Scientist: The target is YojE from Bacillales: MNNDYAYLLGQYRQLWNNRRLEGTGSAEDILKEAIRRELKDENAHPRARKRVAEKFYLAVKRLTDSDMPNEDKLFLIDMHCQVYEQIRS
The starting nanobody, numbered sequentially along its chain, is: QVQLQESGGGLVQAGGSLRLSCAASGSISNIYATGWYRQAPGKEREFVAAIFSNGIIEYRDSVKGRFTISRDNAKNTVYLQMNSLKPEDTAVYYCAARLTGSGSSVTYWGQGTQVTVSS

The predicted pose of the binder on its target:
């Protein structure tokens, strides 16, 4: 199957308790930006932000602990890896 | 086991509307998501819309604003209202249900219903 980014976005929103994810562009763009903001801890006060590596661990642990189907967990973990590499580059 | 029965497909002119129904029966108490996929000849099956157990709804970008998914819990039925139909929406539409469960994710599929949009 092709990646179903709209479906993955729904799963991501469910993982984060129906967090509203708004933006421009495709579902893929919206999802990648949401992951980027989460890894950079942008919702936290600037003086209290965690490091990207710590946020990466916490996000992956949240995914692995969820009831999400395993195939979908793998897709989202891979997306987190891609975004993490982009942040570090 | 979950059984899914689709209905509501057919032939319609571009700009027209159809409403698909997906009635679920069997062991339905642990459904994680119910949704619609479609497959056109020679193409891969693609996501259309889903409603998740916590009420979140997501759509394929190309159908946002035209399609509406809804759920009637009393009838265990999920609907897809398709408005402003285009020839590119022509496909077999499949209802799918995914169950929660540790260790194994199982997807149940309906038989499919043909939607044909003529220009």
């Amino acid at each position: 199957m092709n990646n179903d980014y709209a479906y993955l976005l729904g799963q991501y929103r469910q993982l984060w308790n129906n967090r509203r994810l708004e933006g421009t562009g495709s579902a893929e763009d919206i999802l990648k930006e949401a992951i980027r903001r989460e890894l950079k801890d942008e919702n936290a006060h600037p003086r209290a932000r965690k490091r990207v590596a710590e946020k990466f661990y916490l996000a992956v642990k949240r995914l692995t602990d969820s009831d999400m189907p395993n195939e979908d967990k793998l897709f989202l973990i891979d997306m987190h890896c891609q975004v993490y590499e982009q942040i570090r580059s | 086991q979950v059984q899914l029965q689709e209905s509501g497909g057919g032939l319609v002119q571009a700009g027209g509307s159809l409403r698909l129904s997906c009635a679920a029966s069997g062991s339905i108490s642990n459904i994680y998501a119910t949704g619609w996929y479609r497959q056109a000849p020679g193409k891969e099956r693609e996501f259309v819309a889903a409603i998740f157990s916590n009420g979140i709804i997501e759509y394929r970008d190309s159908v946002k604003g035209r399609f509406t998914i809804s759920r009637d819990n009393a009838k265990n039925t999920v609907y897809l209202q398709m408005n402003s139909l285009k020839p590119e929406d022509t496909a077999v539409y499949y209802c799918a249900a995914r169950l929660t469960g540790s260790g194994s994710s199982v997807t149940y599929w309906g038989q499919g219903t043909q939607v044909t949009v003529s220009s």

Colleague: All structures and binding changes here are computational predictions, not measurements.

Scientist: How does changing the binder's arginine 98 to asparagine affect binding?

Colleague: Negatively, by prediction. Arg98, in CDR3, lies against target Pro69 and forms a salt bridge with Asp72. With asparagine, the binder has no reliable placement, plausibly because a short, neutral side chain cannot replace that bridge.

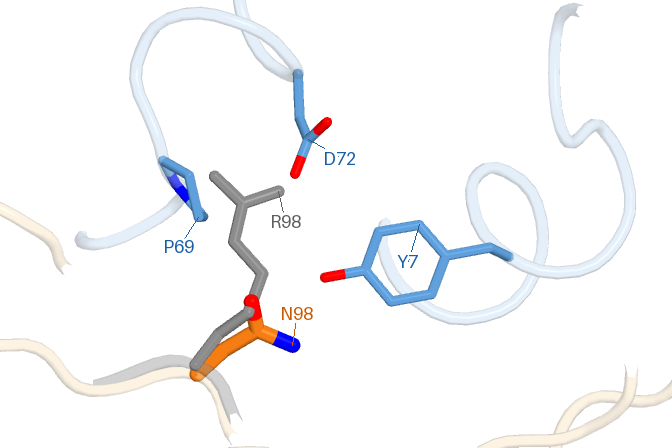
Arginine 98 to asparagine is overlaid on the parent pose, with the old side chain gray, the new one orange, and target Tyr7, Pro69 and Asp72 blue. The close-ups each come from a single predicted structure, whose polar contacts are dashed; a bond that most other predictions lack is treated as absent in the text.

Scientist: Does alanine 50 to serine, with asparagine 54 to aspartate, damage the interface?

Colleague: Yes, predicted binding suffers. In the parent's CDR2, Ala50 touches target Tyr7 and Asn54 touches target Gln14. Added polarity or charge may be unwelcome there, but the new pose is uncertain and neither edit is isolated.

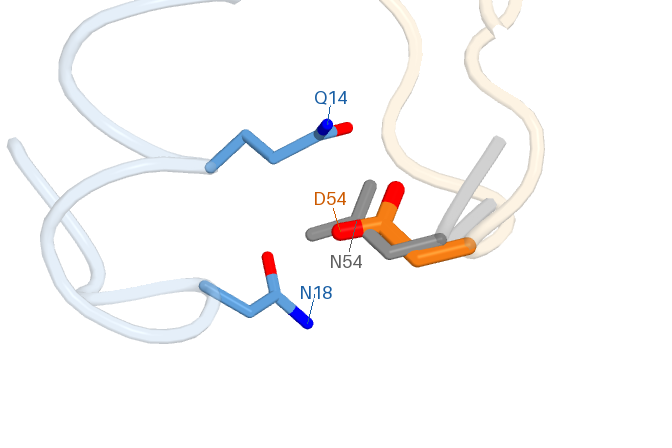
Asparagine 54 to aspartate is overlaid on the parent pose beside target Gln14 and Asn18.

Scientist: Would I regret ordering asparagine 54 to phenylalanine with serine 105 to lysine?

Colleague: Probably; modelled binding gets worse. Binder Asn54 rests against target Gln14, while Ser105 in CDR3 only grazes target Pro69 and Asn70. Both replacements are bulkier, but without a dependable pose, crowding is only a guess.

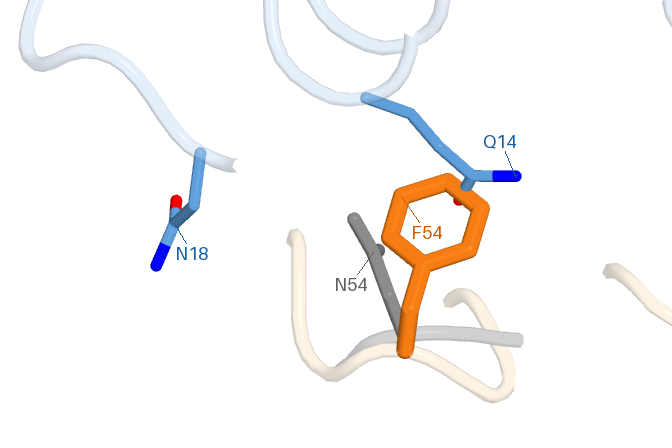
Asparagine 54 to phenylalanine is overlaid on the parent pose near target Gln14 and Asn18.

Scientist: What's the effect of serine 53 to glycine plus arginine 98 to lysine?

Colleague: Negative, the prediction says, and the placement becomes unclear. Glycine removes the CDR2 hydroxyl that hydrogen-bonds to target Gln14. Lysine keeps the charge that suits target Asp72 but lacks arginine's broad, flat tip. Either loss could matter.

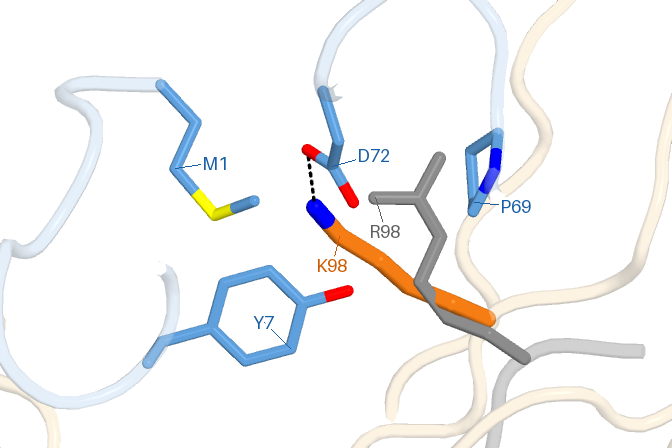
Arginine 98 to lysine is shown with target Tyr7, Pro69 and Asp72.

Scientist: Can you tell me whether threonine 100 to lysine, with serine 105 to glycine, harms the interface?

Colleague: No harm; it is expected to benefit binding, and this design becomes the parent sequence. In CDR3, Thr100 has no lasting contact, whereas Lys100 lies against target Asp67, whose charge complements it. Gly105 still skims target Pro69. Binder Gly101 gains a backbone-to-backbone hydrogen bond with Asp67, though binder Tyr32 loses contact with target Gln14 and framework Phe47 loses its backbone hydrogen bond to target Asp4. The loop may settle better through either edit or both.

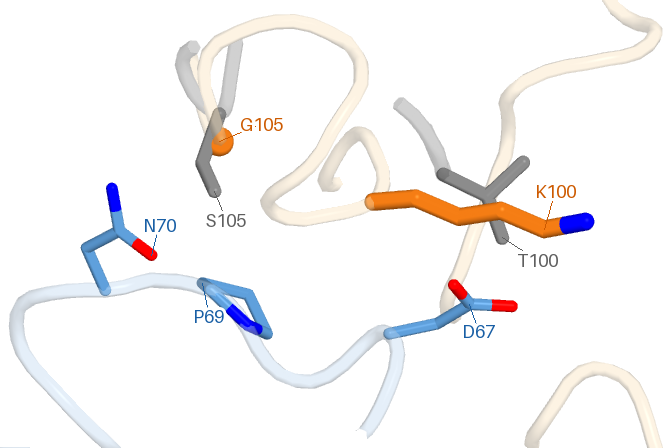
Threonine 100 to lysine and serine 105 to glycine are shown with target Asp67, Pro69 and Asn70.

Scientist: Is isoleucine 56 to glutamate something I'd regret?

Colleague: Probably; predicted binding falls. Ile56, in CDR2, nestles against target Gly10, Arg13, Gln14 and Asn18. Glutamate keeps Gln14 and gains a salt bridge to target Arg19, but binder Ser53 and Asn54 lose hydrogen bonds to Gln14, and binder Lys64 ends up near the like-charged Arg13. The bridge apparently cannot repay the disturbed fit.

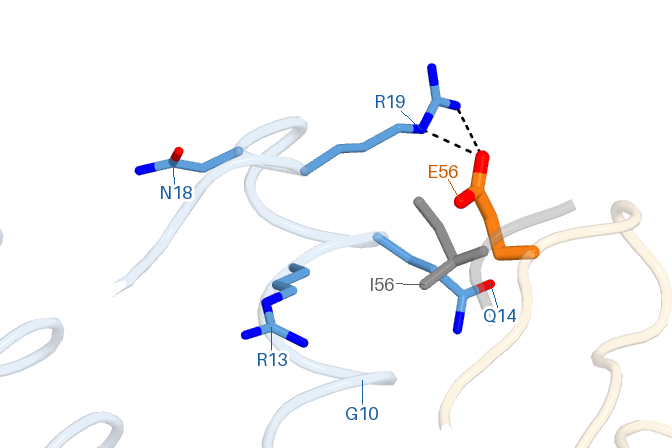
Isoleucine 56 to glutamate is shown with target Gly10, Arg13, Gln14, Asn18 and Arg19.

Scientist: And the effect of isoleucine 56 to valine?

Colleague: Neutral, as modelled. Valine touches the same target residues as isoleucine, suggesting that a branched, nonpolar side chain suits this spot even when slightly smaller. The parent sequence keeps isoleucine.

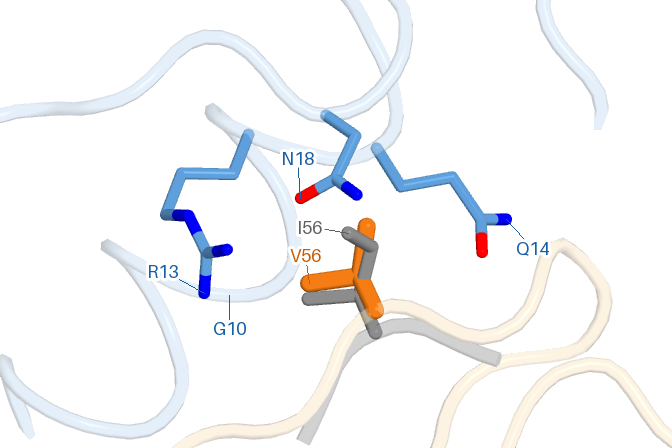
Isoleucine 56 to valine is shown with target Gly10, Arg13, Gln14 and Asn18.

Scientist: Does serine 53 to aspartate, with arginine 98 to glutamine, damage the interface?

Colleague: Yes, predicted binding suffers badly, and no trustworthy pose emerges. In the parent, Ser53 hydrogen-bonds to target Gln14, and Arg98 bridges to target Glu71 and Asp72. Glutamine cannot form those salt bridges, and aspartate may fit poorly beside Gln14, but their shares of the loss are unknown.

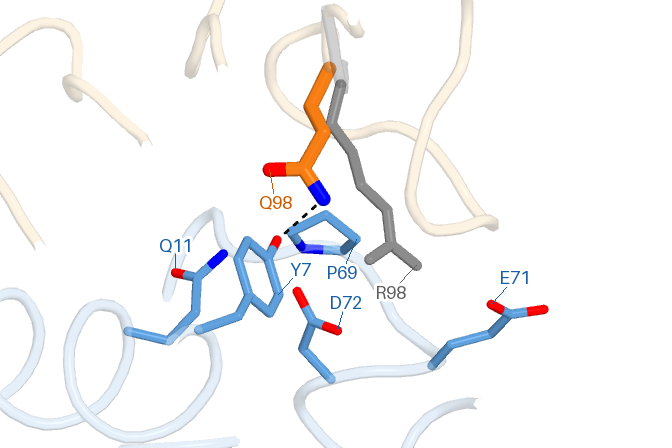
Arginine 98 to glutamine is shown with target Pro69, Glu71 and Asp72.

Scientist: Would I regret ordering tyrosine 32 to glutamine?

Colleague: No, it improves computed binding and joins the parent sequence. Tyr32, in CDR1, leans on target Gln11, Asp67, Met68 and Pro69. Glutamine stays against Asp67 and Met68 while hydrogen-bonding to Gln11 and Asp67, so a flexible amide seems to match these polar neighbours better than the ring. Binder Asn54 also gains a backbone hydrogen bond to target Arg19, while binder Ala50 loses contact with target Tyr7.

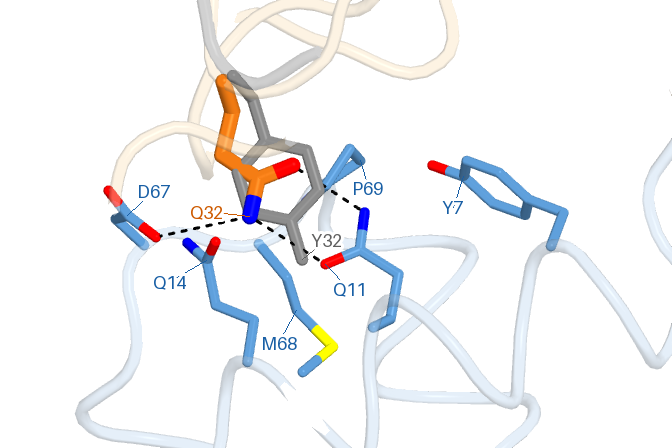
Tyrosine 32 to glutamine is shown with target Gln11, Asp67, Met68 and Pro69.

Scientist: What's the effect of alanine 33 to valine?

Colleague: Neutral, by prediction. Ala33, in CDR1, just brushes target Tyr7 and Gln11. Valine makes fuller contact with Tyr7, but binder Asn54 loses backbone hydrogen bonds to target Gln14 and Arg19, perhaps cancelling the gain. Alanine stays.

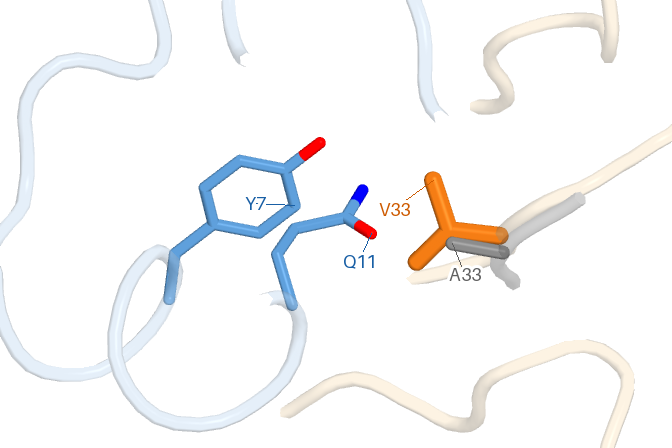
Alanine 33 to valine is shown with target Tyr7 and Gln11.

Scientist: Would glutamine 32 to arginine, with lysine 100 to arginine, hurt the interface?

Colleague: Yes, binding is expected to suffer greatly. Both parent residues touch target Asp67, and Gln32 hydrogen-bonds to it and to target Gln11. Arginines offer a suitable charge but might crowd this patch; the pose is too uncertain to tell.

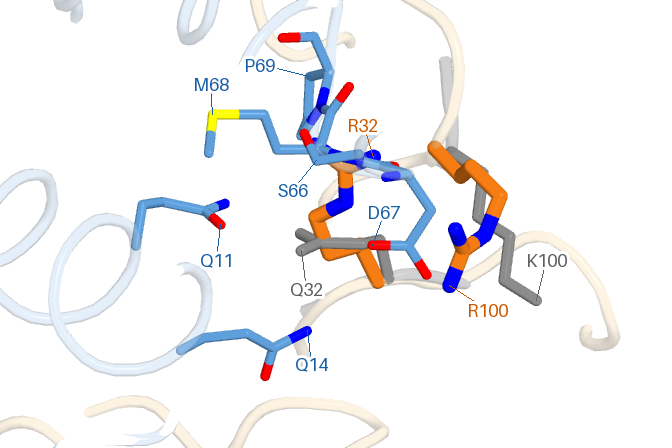
Glutamine 32 to arginine and lysine 100 to arginine are overlaid on the parent pose near target Gln11, Asp67 and Met68.

Scientist: Is leucine 99 to aspartate, with glycine 101 to leucine, an order I'd regret?

Colleague: Probably; modelled binding gets far worse. Binder position 99 only grazes target Pro69 either way. Gly101 bonds backbone to backbone with target Asp67 and Met68, but leucine keeps only the Asp67 bond, and binder Gln32 loses its packing against both. Glycine may let CDR3 approach closely, although the new aspartate near an acidic patch could also be responsible.

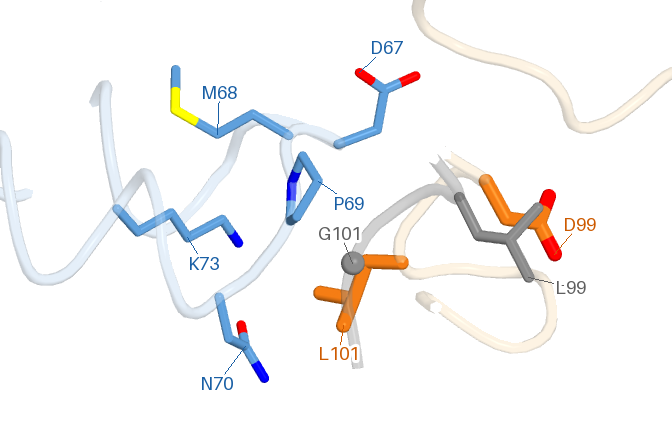
Leucine 99 to aspartate and glycine 101 to leucine are shown with target Asp67, Met68 and Pro69.

Scientist: What's the effect of glutamate 58 to valine?

Colleague: Negative, as computed. Glu58, in CDR2, lies along target Ala6, Leu9 and Gly10 and forms a salt bridge with Arg13. Valine retains only Gly10, so lost reach and charge probably explain the decline.

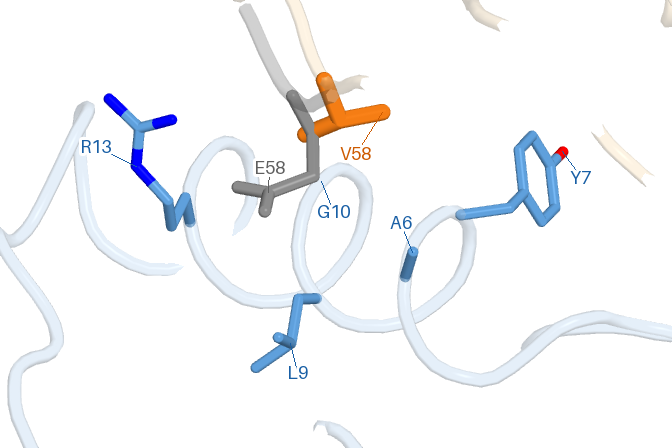
Glutamate 58 to valine is shown with target Ala6, Leu9, Gly10 and Arg13.

Scientist: Does glutamate 58 to tyrosine damage the interface?

Colleague: Yes, predicted binding drops sharply, leaving no convincing placement. Tyrosine has reach but, like valine, cannot form a salt bridge with target Arg13. Its ring may also be too bulky against the helix.

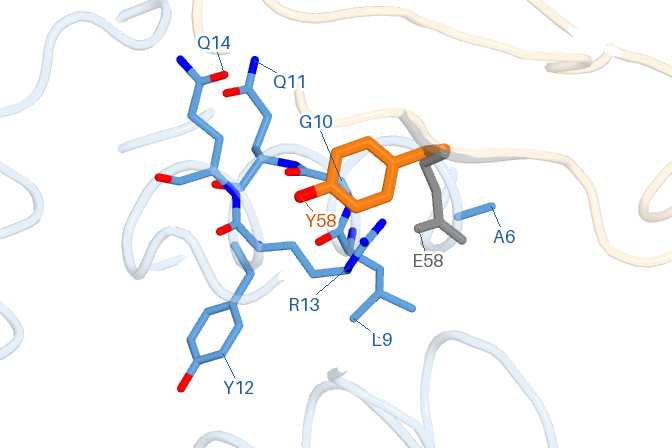
Glutamate 58 to tyrosine is overlaid on the parent pose beside target Ala6, Leu9, Gly10 and Arg13.

Scientist: Would I regret glutamine 32 to alanine with lysine 100 to threonine?

Colleague: Probably; expected binding is much worse, and the pose is unresolved. Alanine cannot make glutamine's hydrogen bonds to target Gln11 and Asp67, and the return to threonine removes the long, positive side chain beside Asp67. Both losses may contribute.

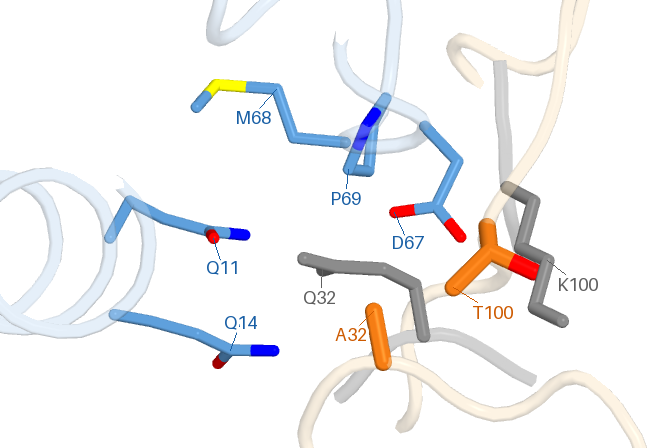
Glutamine 32 to alanine and lysine 100 to threonine are shown with target Gln11, Asp67 and Met68.

Scientist: What's the effect of tyrosine 59 to serine with serine 104 to glutamate?

Colleague: Positive, by prediction, and both edits enter the parent sequence. Position 59, in CDR2, only brushes target Ala6 before and after. Position 104, in CDR3, goes from grazing target Pro69 to having no persistent contact. These contacts don't explain the gain.

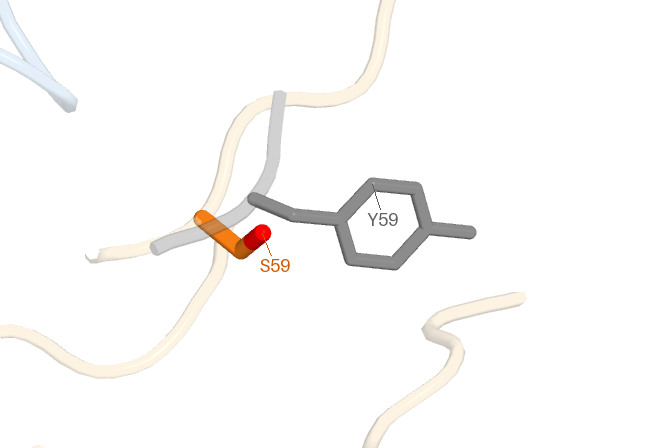
Tyrosine 59 to serine is shown with no target residue close enough to draw.

Scientist: Which design is best overall?

Colleague: That one, with predicted binding far better than the start and a moderately confident interface. It carries Gln32, Ser59, Lys100, Glu104 and Gly105: QVQLQESGGGLVQAGGSLRLSCAASGSISNIQATGWYRQAPGKEREFVAAIFSNGIIESRDSVKGRFTISRDNAKNTVYLQMNSLKPEDTAVYYCAARLKGSGEGVTYWGQGTQVTVSS

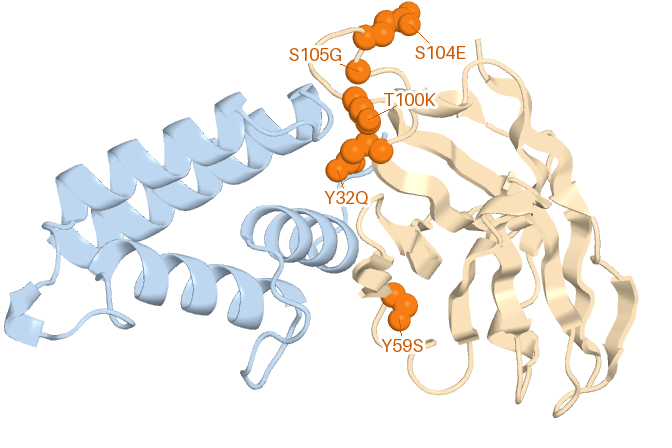
The final complex shows the target in pale blue and the binder in pale orange, with side chains that differ from the start as orange spheres.

Scientist: So what does this target want from a binder?

Colleague: Along the target helix from Ala6 to Gln14, the predictions favor a branched, nonpolar residue at binder position 56 and glutamate at 58, paired with target Arg13. The binder's aromatic Phe47 and Phe52 cover target Tyr7, though neither is varied, and its small, polar Ser53 and Asn54 hydrogen-bond to target Gln14.

At the acidic stretch from target Asp67 to Asp72, they favor glutamine at binder position 32 and arginine at 98. Binder Lys100 and Gly101 also appear well suited, though that evidence comes from paired edits.

They argue against removing the charge at binder position 58 or 98, or putting glutamate at 56. Less certainly, they discourage replacing Ser53 or Asn54, or enlarging or trimming the binder residues that meet target Asp67.